How can an antibody cover exposed hydrophobic side chains while also satisfying the positive charges right beside them? That is the problem posed by this site on a winged helix-turn-helix domain-containing protein from Pseudomonas.

Target sequence: MDSTNQNINTCSTQSASIRSWLEAGKTITAGEALKQFSCFRLAARINDLRAEGMQISSRQIAVTNAQGKKVRVAEYELAKKVSA

Starting antibody Fv: VH: QVQLVQSGAEVKKPGSSVKVSCKASGGTIRNFVISWVRQAPGQGLEWMGWIVSSYEAKNYAQKFQGRVIITADESSNTAYMELNSLKSEDTAVYYCAKGPLLQFDEDFFDDDYPNIIWGQGTMVTVSS VL: DIVLTQTPLSLPVSLGDQASISCRSSQSLVDSDGDNELHWYLQKPGQSPKLLIYKASNRASGVPDRFSGSGSGTDFTLKISRVEAEDLGVYFCSQNLDFATYTFGAGTKLELK

All structures and outcomes here are computed, and none has been confirmed by experiment. Numbering runs sequentially along each chain, not by an antibody scheme.

At the start, the heavy chain covers target L34 and F40, while light-chain aspartates pair with target R41 and R45. Each trial is compared with the reference, the best design so far.

## Trial 1: CDR-H2 and CDR-L3

Would you say heavy A57P with light D98A hurts or helps binding? It hurts badly, by prediction.

In the reference, heavy A57 rests against target L34, and light D98 forms salt bridges with target R41 and R45. Alanine removes that charge and proline constrains the backbone, so either could be costly. The variant cannot be placed reliably on the target, and both replacements are dropped.

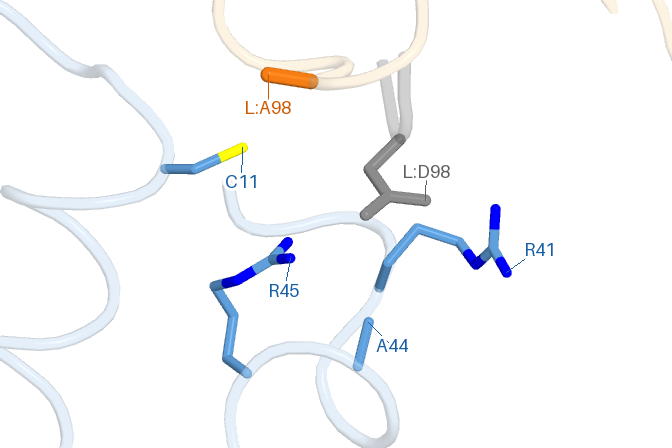
Light D98A is laid onto the earlier pose near target R41 and R45, with the old side chain gray, the new one orange and target residues blue. Only one of the repeated predictions is pictured each time, with dashes for its possible hydrogen bonds; only those that persist from model to model count as bonds in the text.

## Trial 2: CDR-H2 and CDR-L3

Does heavy S54N with light F99I help or hurt? It is predicted to hurt.

Heavy S54 hydrogen-bonds to target Q67, and light F99 lies against target F40. One replacement lengthens a polar side chain, and the other trades a flat ring for a branched one. The new pose is too uncertain to show which matters, and the reference stands.

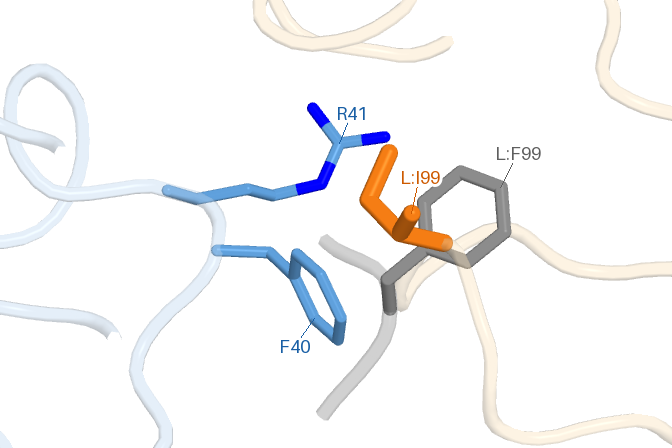
Light F99I is shown with target F40 and R41.

## Trial 3: CDR-H3 and CDR-L1

Does heavy D107P with light S32T push affinity up or down? Down, as modelled.

Heavy D107 only grazes target A30, while light S32 hydrogen-bonds to target R41 and sits against A44. Proline may distort the heavy loop, or threonine's extra methyl may crowd the target helix, but no dependable pose settles it. Neither is kept.

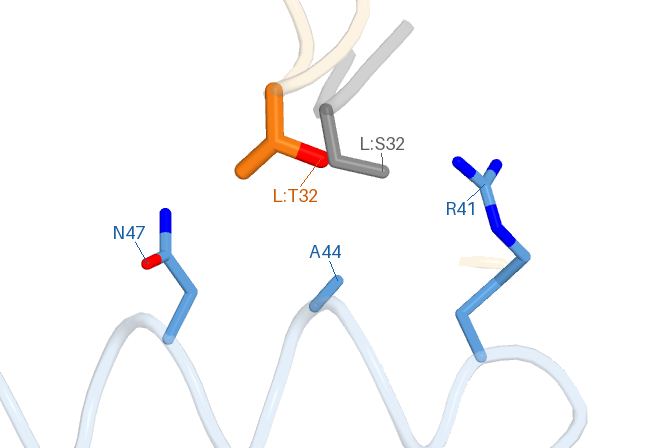
Light S32T is laid onto the earlier pose near target R41, A44 and N47.

## Trial 4: CDR-H2 and CDR-L1

Is heavy S54T with light S32E an improvement? No, predicted binding regresses.

Heavy T54 loses serine's hydrogen bond to target Q67. Light E32 trades target R41 and A44 for hydrogen bonds to S12 and S15 and a salt bridge with R45, but approaches the like charge of D48. The pose shifts, and heavy R30 and Y55 lose target A66. The new bonds apparently do not repay these costs, so the reference stays.

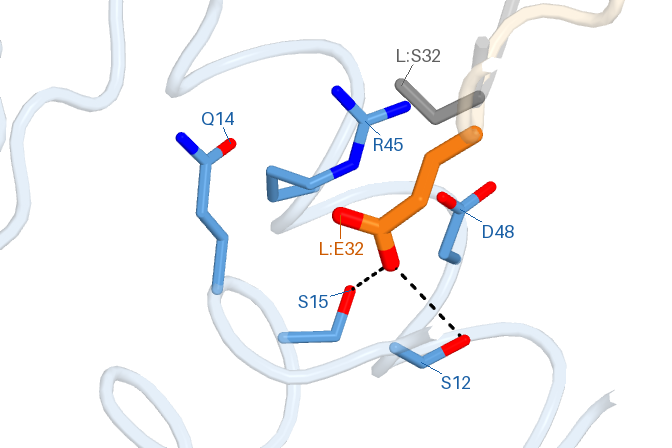
Light S32E is shown near target S12, S15, R45 and D48, with the old binder laid onto the new pose.

## Trial 5: CDR-H3

Does heavy Y113N weaken the interaction? No, the predicted interaction tightens.

Neither tyrosine nor asparagine here keeps a consistent contact with the target. Elsewhere in the loop, however, heavy F108 gains contact with target F40. The effect is probably indirect, with the smaller residue letting the loop settle against the hydrophobic patch. Heavy Y113N enters the reference.

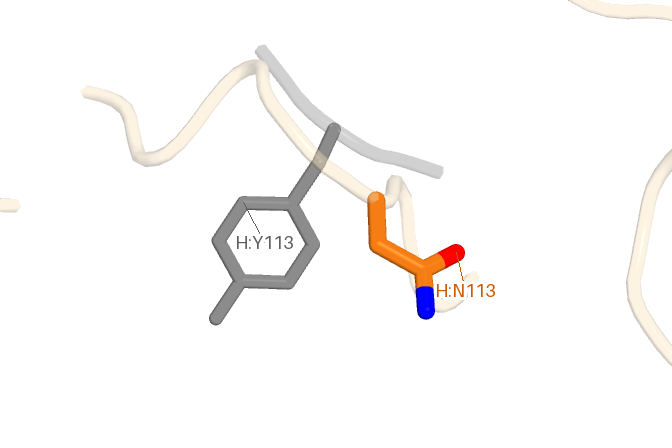
Heavy Y113N is shown with no target residue near enough to draw.

## Trial 6: CDR-H3 and CDR-L1

Would you say heavy D110S with light E37Y hurts or helps binding? It helps, by prediction.

Neither acid has a lasting target contact, nor does heavy S110, but light Y37 hydrogen-bonds to target R41. As the pose shifts, heavy F108 gains a backbone-to-backbone hydrogen bond with target F40, heavy F104 meets target A66, and light D31 adds a salt bridge to target R45. Heavy K58 and N59 release target S38 and N9, respectively.

Tyrosine's longer reach is a plausible cause, though its effect is not isolated. Both replacements are carried forward.

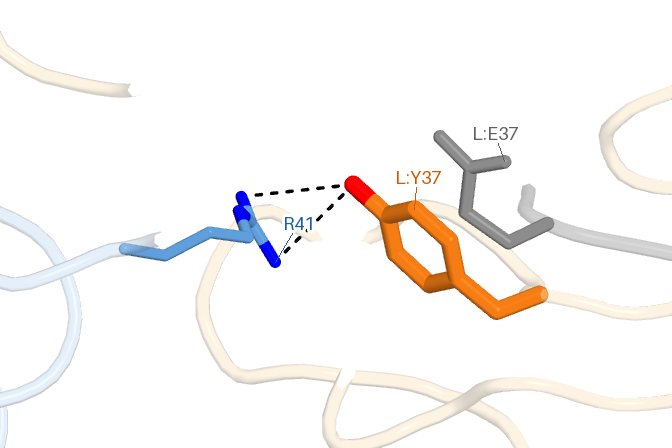
Light E37Y is shown with target R41.

## Trial 7: CDR-H2 and CDR-L1

Does heavy A57L with light D31Y help or hurt? It is predicted to hurt greatly.

Tyrosine cannot reproduce the salt bridges from light D31 to target R41 and R45, and leucine may be too bulky where heavy A57 meets target L34. With no trustworthy pose, both explanations remain inferences. The reference is unchanged.

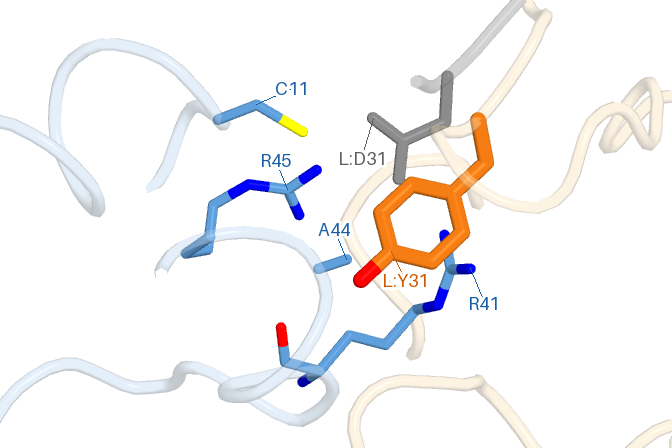
Light D31Y is laid onto the earlier pose near target R41, A44 and R45.

## Trial 8: CDR-H1 and CDR-L3

Does heavy V33A with light D98N move affinity up or down? Computed affinity goes down.

Shortening heavy V33 removes its hydrophobic contact with target F40. Light D98, in the current reference, touches target T10 and hydrogen-bonds through its own backbone to Q14. Light N98 instead bonds to the backbone of target N9, and heavy F104 loses target A66. Either replacement could be responsible, and neither is kept.

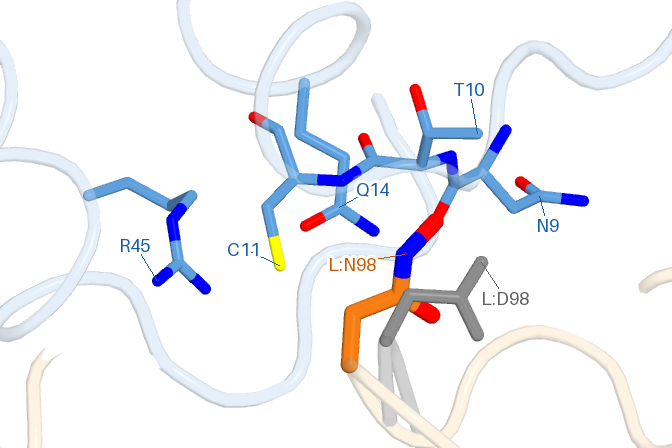
Light D98N is shown with target N9, T10 and Q14.

## Trial 9: CDR-L3

Is light D98N alone an improvement? No, it is a predicted regression.

Asparagine is about the size of aspartate but neutral, and it leaves target T10 and Q14 for C11. The pose shifts: heavy K58 regains target S38, but heavy W50 loses target L34, heavy F104 loses target A66, and heavy F108 loses its backbone bond to target F40. The charge may help orient the antibody even without a direct salt bridge. Aspartate stays.

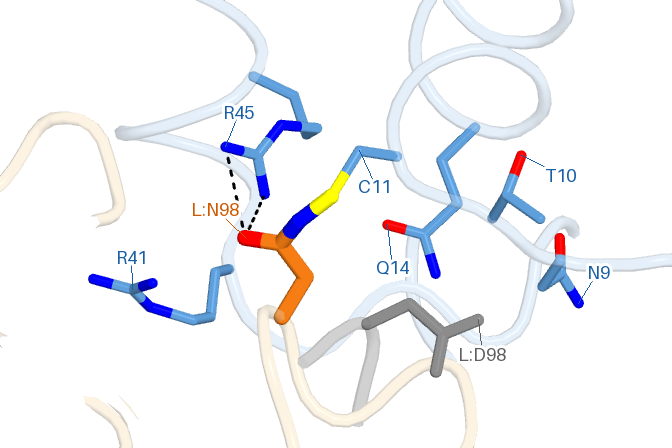
Light D98N is shown with target T10, C11, Q14, R41 and R45.

## Trial 10: CDR-H1 and CDR-L1

Does heavy N31L with light D31I weaken the interaction? Yes, the modelled interaction weakens.

Heavy N31 only brushes target Q67, whereas leucine lies against both A66 and Q67. Light I31, however, forfeits the salt bridges to target R41 and R45. Nearby, light D33 loses its bridge to target R41, and light S32 its hydrogen bond to target D48. Damage to this polar network seems to outweigh the added contact, and both replacements are dropped.

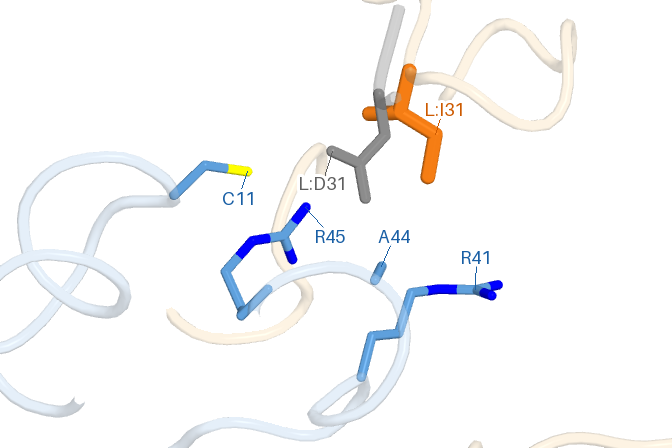
Light D31I is shown with target R41, A44 and R45.

## Trial 11: CDR-H1 and CDR-H2

Would you say heavy R30L with heavy W50S hurts or helps binding? Predicted binding suffers severely.

Heavy R30 hydrogen-bonds to the backbone of target A66, and heavy W50 spans target L34, S38 and F40. Leucine's side chain cannot make that bond, and serine cannot cover that surface. Losing the ring may be the larger cost, but the pair is tested together and gives no reliable pose. The reference stands.

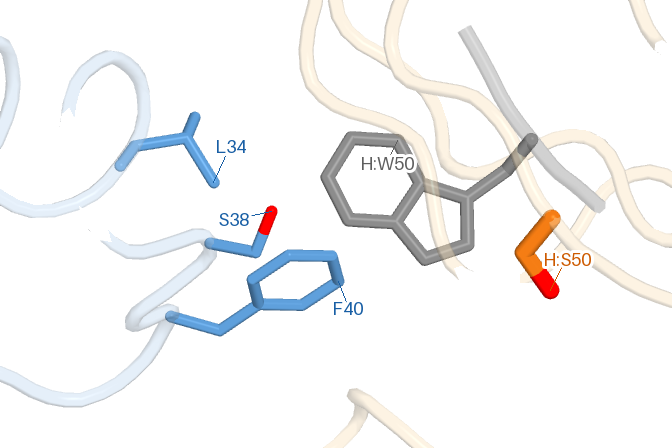
Heavy W50S is shown with target L34, S38 and F40.

## Trial 12: CDR-L1 and CDR-L3

Does light Y37F with light D98Q help or hurt? It is expected to hurt.

Light F37 touches target R41 but lacks the hydroxyl that bonds to it. Light Q98 leaves target T10 and Q14 for C11 and a hydrogen bond to R45. The pose moves, and heavy F104 loses target A66. The missing hydroxyl, the missing charge or both may explain the result, and neither replacement is kept.

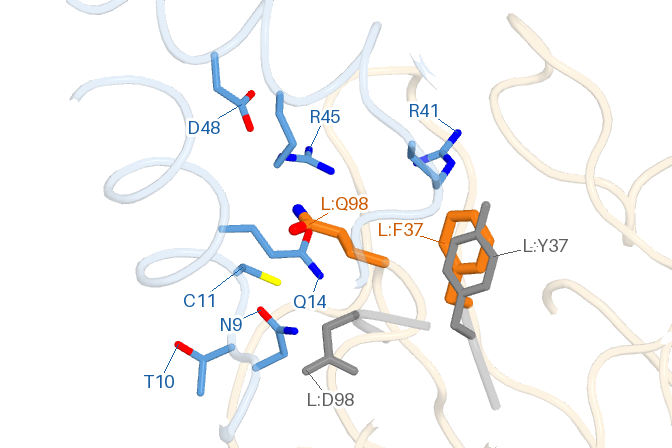
Light D98Q and Y37F are shown with target T10, C11, Q14, R41 and R45.

## Trial 13: CDR-H3 and CDR-L3

Does heavy D105S with light F99G push affinity up or down? Up, as modelled.

Heavy D105 only skims target A30, R72 and V73, and serine makes no regular contact. Light G99 gives up most of the ring's contact with target F40 and R41. Elsewhere, heavy F109 takes over target L34 from heavy F108, and light S32 gains hydrogen bonds to target R45 and the A44 backbone, although heavy-chain bonds to the backbone of target A66 and F40 disappear.

Less bulk or more flexibility may let neighboring residues fit better, but the contacts give no clear explanation. Both replacements enter the reference.

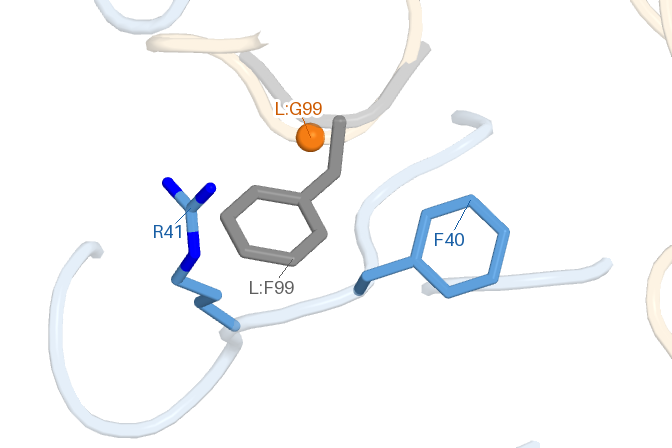
Light F99G is shown with target F40 and R41.

## Trial 14: CDR-H3 and CDR-L1

Is heavy D107L with light D31E an improvement? No, computed binding regresses.

Heavy L107 reaches target A30 and L34, where aspartate has no stable contact, but heavy F108 and F109 lose those same residues. Light E31 keeps the salt bridges to target R41 and R45 and remains near the like charge of D48, while light S32 loses its bond to target R45. Leucine may merely displace useful rings, or the longer acid may disturb its neighbor. The reference stays.

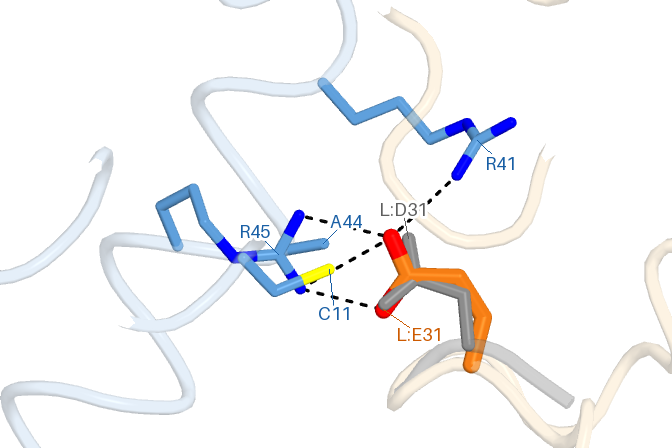
Light D31E is shown with target R41, A44 and R45.

## Trial 15: CDR-H2 and CDR-H3

Does heavy Y55F with heavy L102Y weaken the interaction? No, the predicted interaction is essentially unaffected.

Heavy F55 retains target G31 and L34 but loses A66. Heavy Y102 gives up leucine's backbone hydrogen bond to target Q67, and light Y37 and N96 lose their bonds to target R41. The contacts do not explain why these losses cost so little. With no gain, neither replacement is adopted.

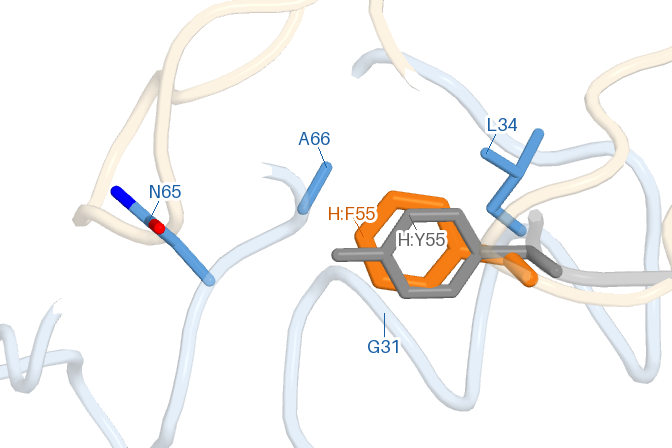
Heavy Y55F is shown with target G31, L34, N65 and A66.

## What this target wants

The best design comes from trial 13 and is predicted to bind far better than the start. It carries heavy D105S, D110S and Y113N with light E37Y and F99G.

Final sequence: VH: QVQLVQSGAEVKKPGSSVKVSCKASGGTIRNFVISWVRQAPGQGLEWMGWIVSSYEAKNYAQKFQGRVIITADESSNTAYMELNSLKSEDTAVYYCAKGPLLQFSEDFFSDDNPNIIWGQGTMVTVSS VL: DIVLTQTPLSLPVSLGDQASISCRSSQSLVDSDGDNYLHWYLQKPGQSPKLLIYKASNRASGVPDRFSGSGSGTDFTLKISRVEAEDLGVYFCSQNLDGATYTFGAGTKLELK

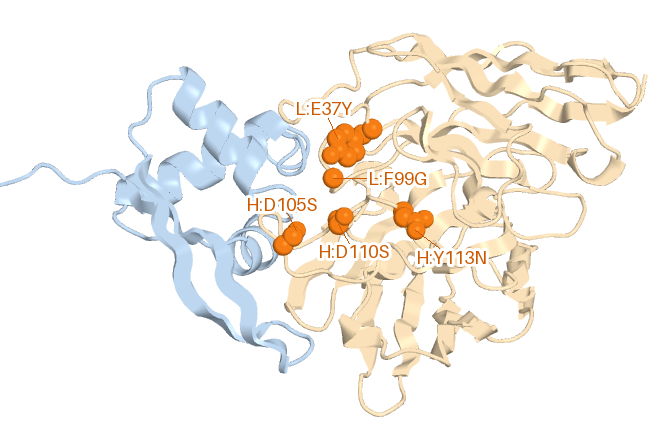
The final complex shows the target in pale blue, the binder in pale orange and side chains that differ from the start as orange spheres.

The predictions favor a hydrophobic cover over target A30, G31, L34 and F40, built from aromatic heavy W50, Y55, F108 and F109 and the smaller heavy V33, V52 and A57. At its edge, acidic heavy E56 pairs with target K35.

Around target R41 and R45, they favor a short acid at light 31, a small hydroxyl at light 32 and tyrosine at light 37. Aspartate is preferred at light 98, where even asparagine alone lowers predicted binding. Smaller residues can also pay without making contacts of their own: asparagine at heavy 113 does so alone, while serines at heavy 105 and 110 and glycine at light 99 are supported only in pairs.

The predictions disfavor neutralizing light 98 and, on paired evidence, replacing light D31, shrinking heavy V33 or W50, or enlarging heavy S54, heavy A57 or light S32. Across the site, a new contact is best judged together with what the neighboring residues gain or lose.